The binder covers a surface of a serine protease inhibitor from Moniliophthora roreri that includes a hydrophobic, proline-rich loop, a helical stretch bearing a histidine, and a patch of polar and charged side chains. It is a 76-residue minibinder with three helices and two strands.

Target sequence: MSLEPGLYFIRNGDRAIGRLPQEDDSLEPKAVYVLPDIVERPNFEIKKIDSDNYTIVALGTPNGPTAQIDNKVYALLEEQDRAEKWRIVHVPQHGENSYIIRTDDQGRSWFAPEGAEQQIRCRPFMPPVPPNEIFEIIRLF

Starting binder sequence: SEIEELIEEIRKIYLSLPPEKRKKAEEVAIKMPLLRVKKPDGKTEPVYISKMTPEQKKKYAKRLREFLRIVKEIAQ

All structures and binding outcomes here are computed predictions, and none has been measured. Each round mutates the reference, meaning the best design so far, and is compared with it. Mutations carry forward only when the variant becomes the new reference.

## Round 1: R11L

Is R11L a predicted gain, loss or neutral change for binding?

Result: A large loss. Binder R11, in helix 1, lies against target M126, whereas the leucine variant cannot be placed reliably on the target. Leucine often suits a methionine neighbour, so arginine's reach or polar tip may be what matters.

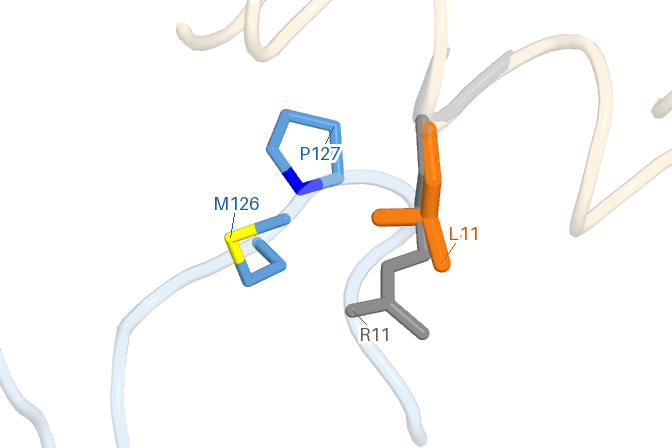
R11L laid onto the reference pose, with the old side chain gray, the new one orange, and target M126 and P127 blue. Only one of the repeated predictions is pictured each time, with dashes for its possible hydrogen bonds; the text goes by what most predictions agree on, which may be fewer bonds.

## Round 2: I10Y

State whether I10Y is predicted to be favourable or unfavourable for binding.

Result: Strongly unfavourable. Binder I10, in helix 1, only grazes target P127 and P128. With tyrosine, no dependable complex emerges, perhaps because there is no room for its ring.

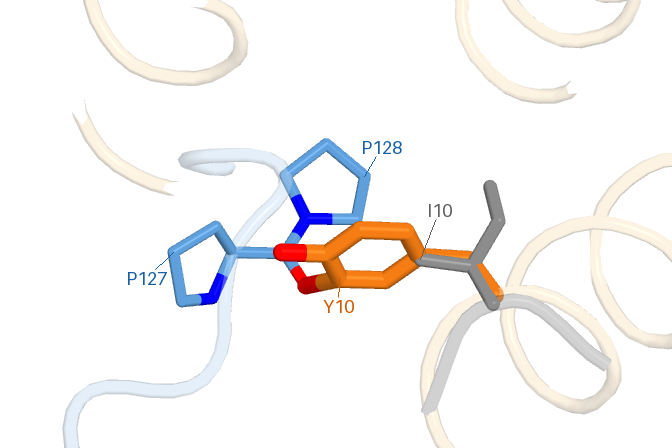
I10Y beside target P127 and P128.

## Round 3: Y48K

If we introduce Y48K, should we expect the binder to improve?

Result: No, expect a decline. Binder loop residue Y48 hydrogen-bonds to target N12 and R15 and rests against target E114, P131 and N132. The lysine variant's placement is uncertain. A flexible, charged chain probably replaces the ring's broad surface poorly.

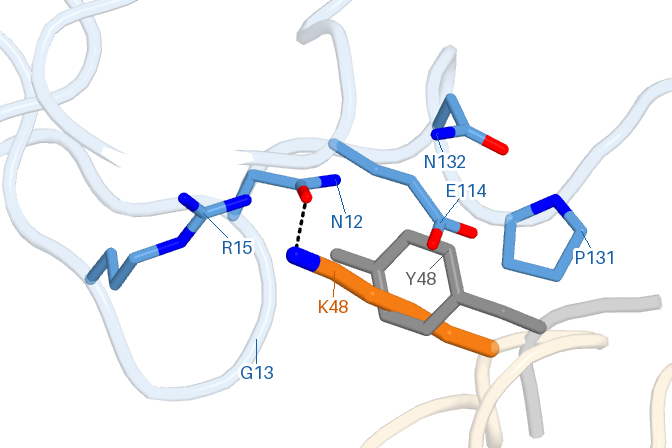
Y48K with target N12, R15, E114 and P131.

## Round 4: Y48A

Does Y48A make the modelled binder–target association less stable?

Result: Yes, it becomes less stable. Alanine removes both the ring that meets target P131 and the hydrogen-bonding hydroxyl, leaving no trustworthy binding arrangement. This round cannot tell which loss matters more.

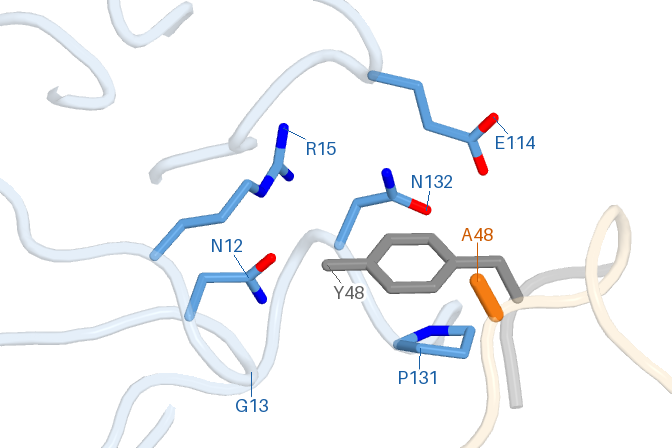
Y48A with target N12, R15, P131 and N132.

## Round 5: Y48F

Label Y48F as a gain, loss or neutral change in predicted binding.

Result: A gain. Phenylalanine gives up the hydrogen bonds to target N12 and R15 but packs against target R15, E114 and P131. Binder E45 also gains contact with target G13 and a hydrogen bond to the target D14 backbone. Alongside the lysine and alanine results, this suggests that the ring matters more than the hydroxyl. Y48F joins the reference.

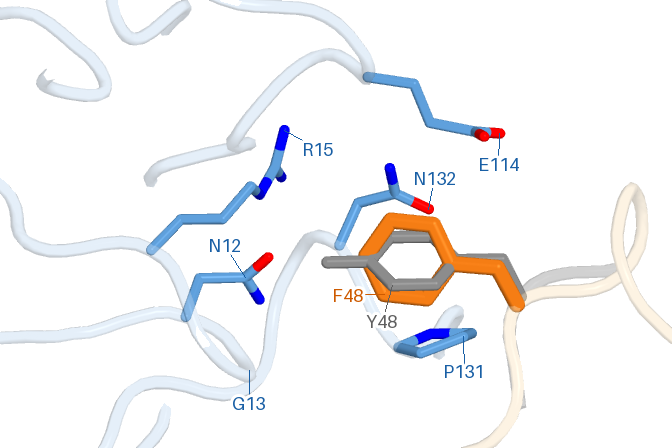
Y48F with target N12, R15, E114 and P131.

## Round 6: R11E

Is R11E expected to be favourable or unfavourable for binding?

Result: Strongly unfavourable. In this reference, binder R11 touches target M126 and hydrogen-bonds to the backbone of target M126 and P127. The glutamate variant finds no reliable position. Neither glutamate nor leucine can donate side-chain hydrogen bonds to backbone carbonyls, which could explain both losses.

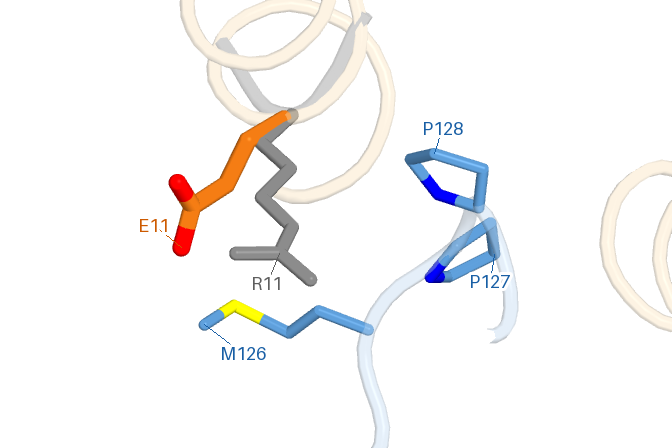
R11E laid onto the reference pose, near target M126, P127 and P128.

## Round 7: E26P

Should we expect E26P to improve the binder?

Result: No, expect a steep decline. Binder E26, in helix 2, forms a salt bridge with target R102 and touches target F125 and P127. The variant has no well-defined placement. Proline removes the charge and may also distort the helix, and either could be responsible.

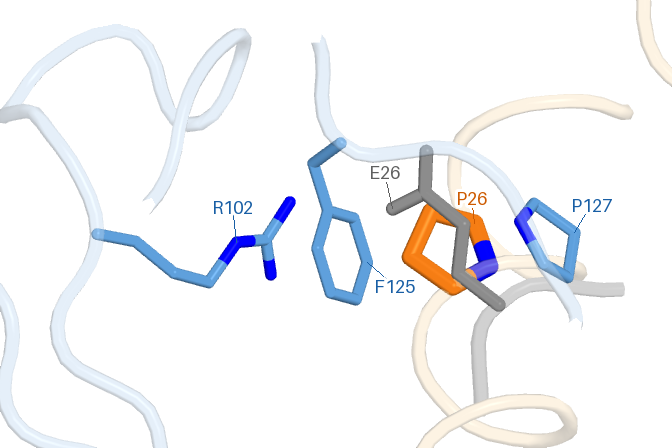
E26P with target R102, F125 and P127.

## Round 8: P46Y

Does P46Y make the predicted association less stable?

Result: Yes, stability falls. Binder P46, in strand 2, sits against target P131. Tyrosine keeps that contact, reaches target H94 and I134, and hydrogen-bonds to the H94 backbone. However, binder E45 loses its contacts with target G13 and the D14 backbone. Proline's rigidity may help position this strand.

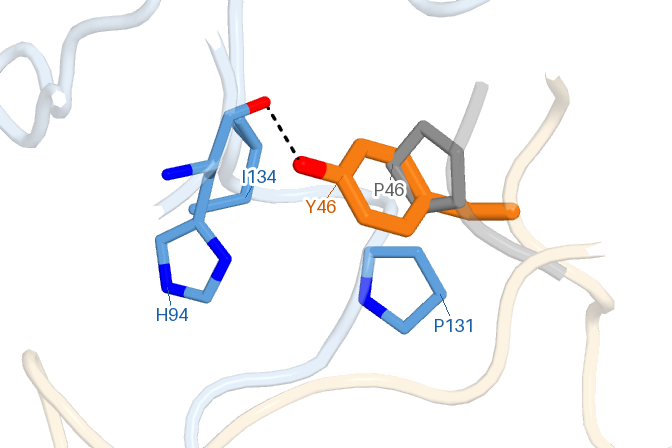
P46Y with target H94, P131 and I134.

## Round 9: L34Y

Classify L34Y as a gain, loss or neutral change in modelled binding.

Result: A loss. Binder loop residue L34 nestles against target H94 and P131. Tyrosine touches target H94, V129, P130 and I134 and hydrogen-bonds to the V129 backbone, but leaves P131. Binder I30 meanwhile loses contact with target V91 and its backbone hydrogen bond to target H94. The bigger ring seems to fit at its neighbour's expense.

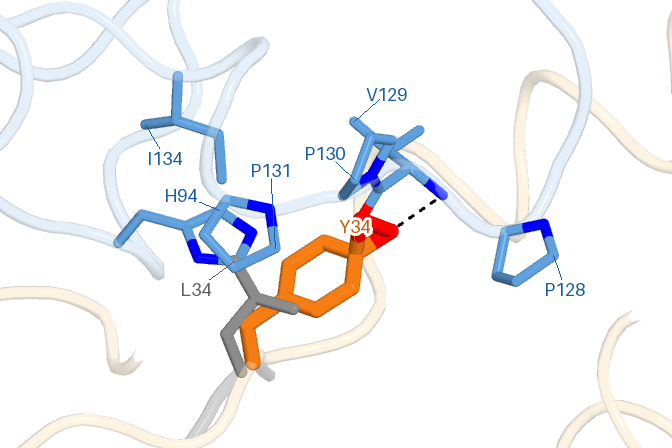
L34Y among target H94, V129, P130, P131 and I134.

## Round 10: F48Y + F67N

State whether F48Y + F67N is favourable or unfavourable for predicted binding.

Result: Strongly unfavourable. Binder F48 contacts target R15, E114 and P131, while binder F67, in helix 3, lies against target P127 and P128. The variant yields no dependable complex. Since it amounts to the starting design plus F67N, suspicion falls on placing a polar asparagine beside the prolines.

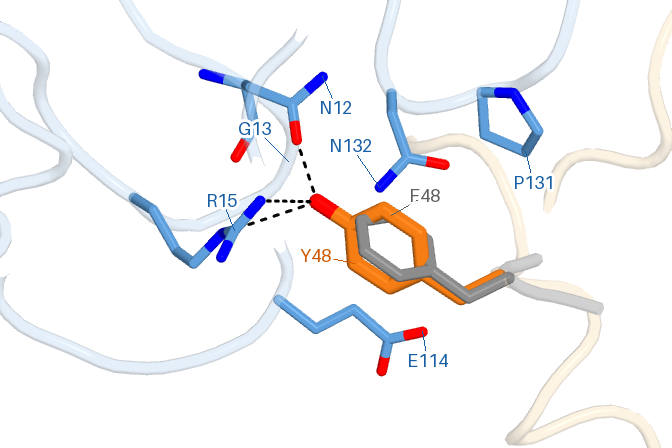
F48Y with target N12, R15, E114 and P131.

## Round 11: L34S

If we introduce L34S, should we expect better binding?

Result: No, expect a decline. Serine trades leucine's packing against target H94 and P131 for a hydrogen bond to H94, and binder E45 loses its bond to the target D14 backbone. The new polar contact apparently cannot repay the lost hydrophobic surface.

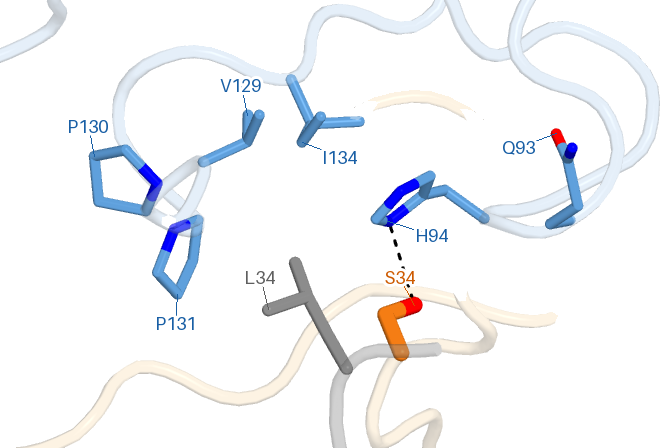
L34S with target H94, P131 and I134.

## Round 12: I30W + K31L

Does I30W + K31L destabilise the modelled association?

Result: Yes, greatly. In helix 2, binder I30 touches target V91 and I100, and its backbone hydrogen-bonds to target Q93 and H94. Binder K31 leans on target Q93. The double mutant cannot be positioned with confidence. Tryptophan may crowd this close approach, but the two mutations' effects cannot be separated.

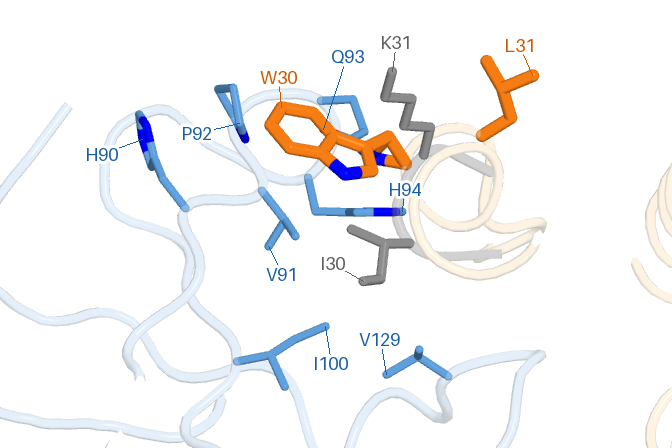
I30W + K31L with target V91, Q93, H94 and I100.

## Round 13: Y60F

Label Y60F as a predicted gain, loss or neutral change for binding.

Result: A loss. Binder Y60, in helix 3, just brushes target P128, and phenylalanine makes no consistent contact with the target. The contacts do not explain this outcome.

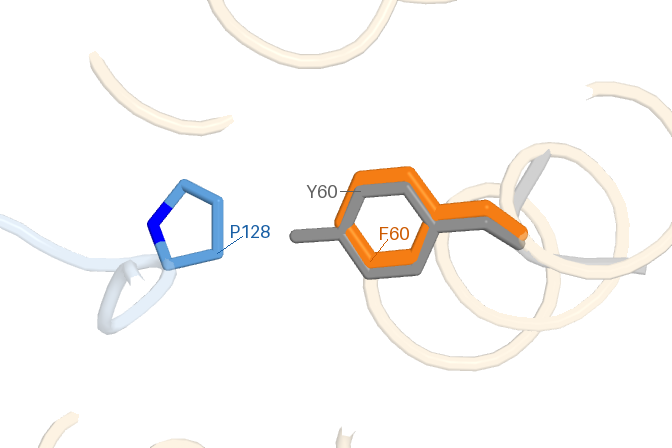
Y60F with target P128.

## Round 14: L34S + E45R

Is L34S + E45R predicted to be favourable or unfavourable for binding?

Result: Unfavourable. In strand 2, binder R45 replaces glutamate's like-charge pairing and backbone hydrogen bond at target D14 with a salt bridge. It still touches target G13, but now faces a like charge in the target's own R11. Binder S34 touches and hydrogen-bonds to target H94 but loses target P131, and binder I30 loses its backbone bond to target Q93. L34S alone is already a loss, and E45R does not rescue it.

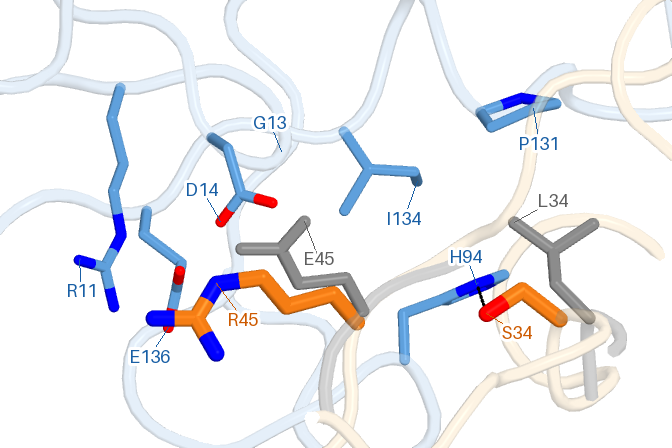
L34S + E45R with target R11, D14, H94 and P131.

## Round 15: F67L

If we introduce F67L, should we expect the binder to improve?

Result: Yes, expect a large improvement. Binder F67 touches target P127 and P128, whereas leucine touches only P128, and binder I10 now settles against target P127. The gain comes although binder R11 loses its bond to the target M126 backbone and binder E45 its contacts with target G13 and the D14 backbone. A smaller, still hydrophobic side chain may let the helices fit the prolines better. F67L joins Y48F in the reference.

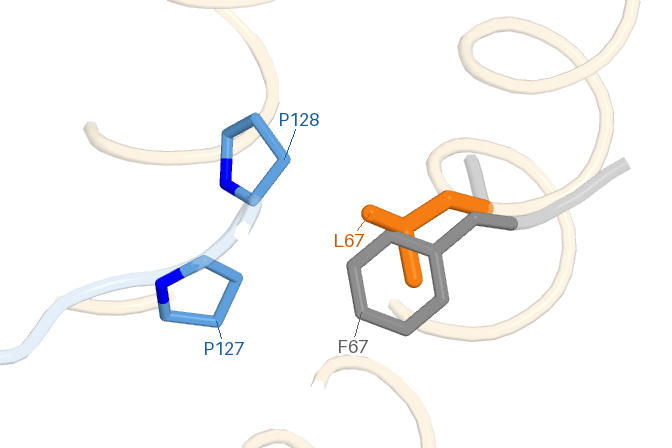
F67L beside target P127 and P128.

## Round 16: Y14I + K39R

Does Y14I + K39R make the computed association less stable?

Result: Yes, much less stable. Binder Y14, in helix 1, covers target M126 and P127 and hydrogen-bonds to the target F125 backbone, while isoleucine scarcely reaches P127. In strand 1, binder K39's salt bridge with target D14 becomes simple packing with arginine. Nearby contacts shuffle, and binder L15 loses target M126. Either mutation, or both, could cause the decline.

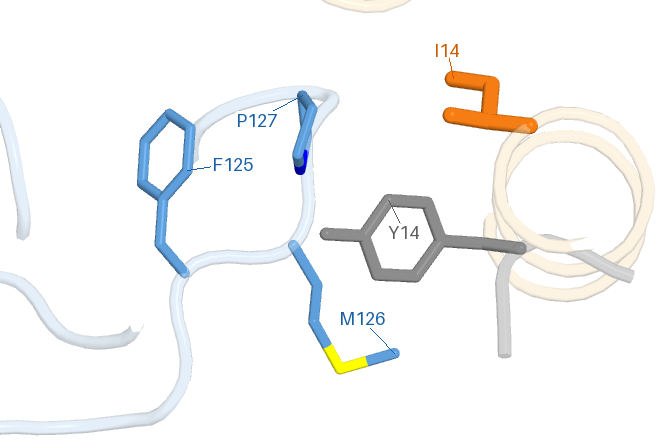
Y14I with target F125, M126 and P127.

## Round 17: L17M + F48Y

Classify L17M + F48Y as a gain, loss or neutral change in predicted binding.

Result: A gain. Binder Y48 keeps phenylalanine's packing against target E114, P131 and N132 and restores hydrogen bonds to target N12 and R15. Binder loop position 17 makes no lasting target contact with either side chain, while binder L34 gains target I134. Round 5 favours phenylalanine in another background, and neither mutation is tested alone here, so the credit cannot be assigned. Both enter the reference.

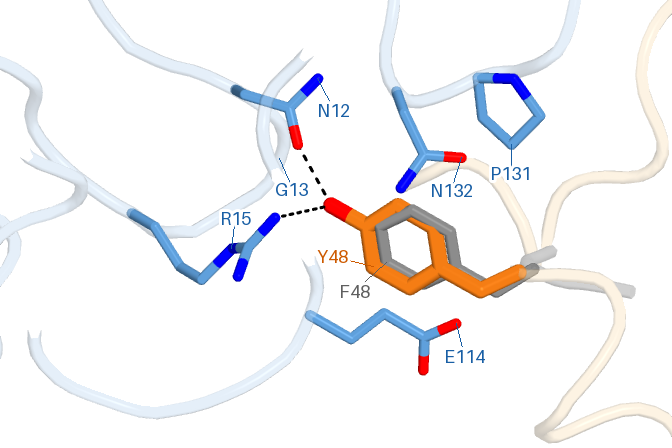
F48Y with target N12, R15, E114, P131 and N132.

## Round 18: L34R

State whether L34R is favourable or unfavourable for modelled binding.

Result: Strongly unfavourable. Arginine retains leucine's contacts with target H94 and I134 but loses target P131, and it brings charge into a largely nonpolar spot. Tyrosine and serine also lose target P131, suggesting that leucine's fit against this proline matters.

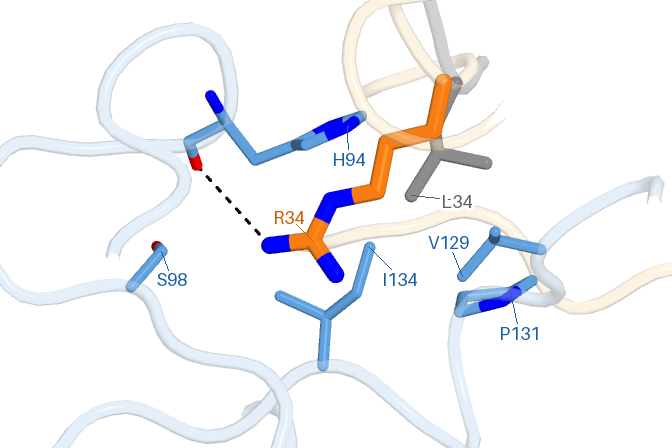
L34R with target H94, P131 and I134.

## Round 19: I10G + S50D

Should we expect I10G + S50D to improve the binder?

Result: No, expect a steep decline. Binder I10 rests on target P127, and binder loop residue S50 hydrogen-bonds to target E114. No reliable arrangement emerges for the variant. Glycine removes packing and may loosen helix 1, while aspartate may repel target E114, but neither effect is isolated.

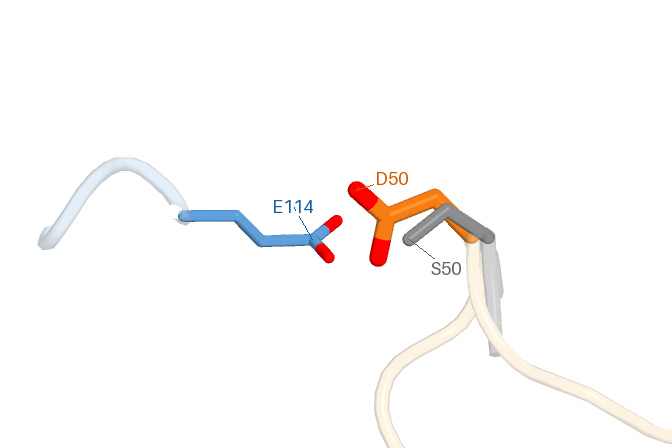
S50D laid onto the reference pose, beside target E114.

## The final design

The best design comes from round 17 and is predicted to bind far better than the start, with a confidently modelled interface. Its net changes are L17M + F67L, since binder position 48 has returned to tyrosine.

Final binder sequence: SEIEELIEEIRKIYLSMPPEKRKKAEEVAIKMPLLRVKKPDGKTEPVYISKMTPEQKKKYAKRLRELLRIVKEIAQ

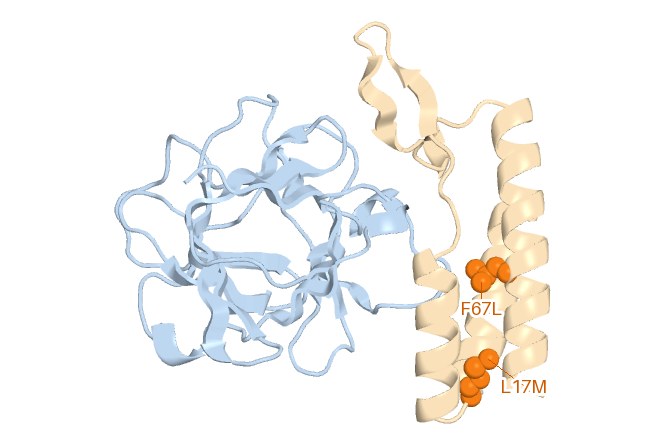
The whole final complex, with the target pale blue, the binder pale orange, and side chains that differ from the start as orange spheres.

## What this target wants

The predictions favour close, mostly hydrophobic packing around target M126, P127 and P128, supplied by binder I7, I10, Y14, L15, L64 and L67. Leucine in place of phenylalanine at binder position 67 is the clearest gain. Position 11 favours arginine, which can hydrogen-bond to this loop's backbone.

Around target H94 and P131, the binder does best with leucine at 34, proline at 46 and an aromatic ring at 48, where the choice between tyrosine and phenylalanine may depend on background. The best design also keeps binder I30 against target V91 and I100, salt bridges from binder E26 and K39 to target R102 and D14 respectively, and binder S50's hydrogen bond to target E114. Of these binder residues, only E26 is mutated alone.

In the binder, the predictions discourage tyrosine at 10, leucine or glutamate at 11, proline at 26, bulky, small polar or charged replacements at 34, loss of the ring at 48, phenylalanine at 60 and probably asparagine at 67. They also warn against larger side chains that add contacts of their own while costing their neighbours theirs.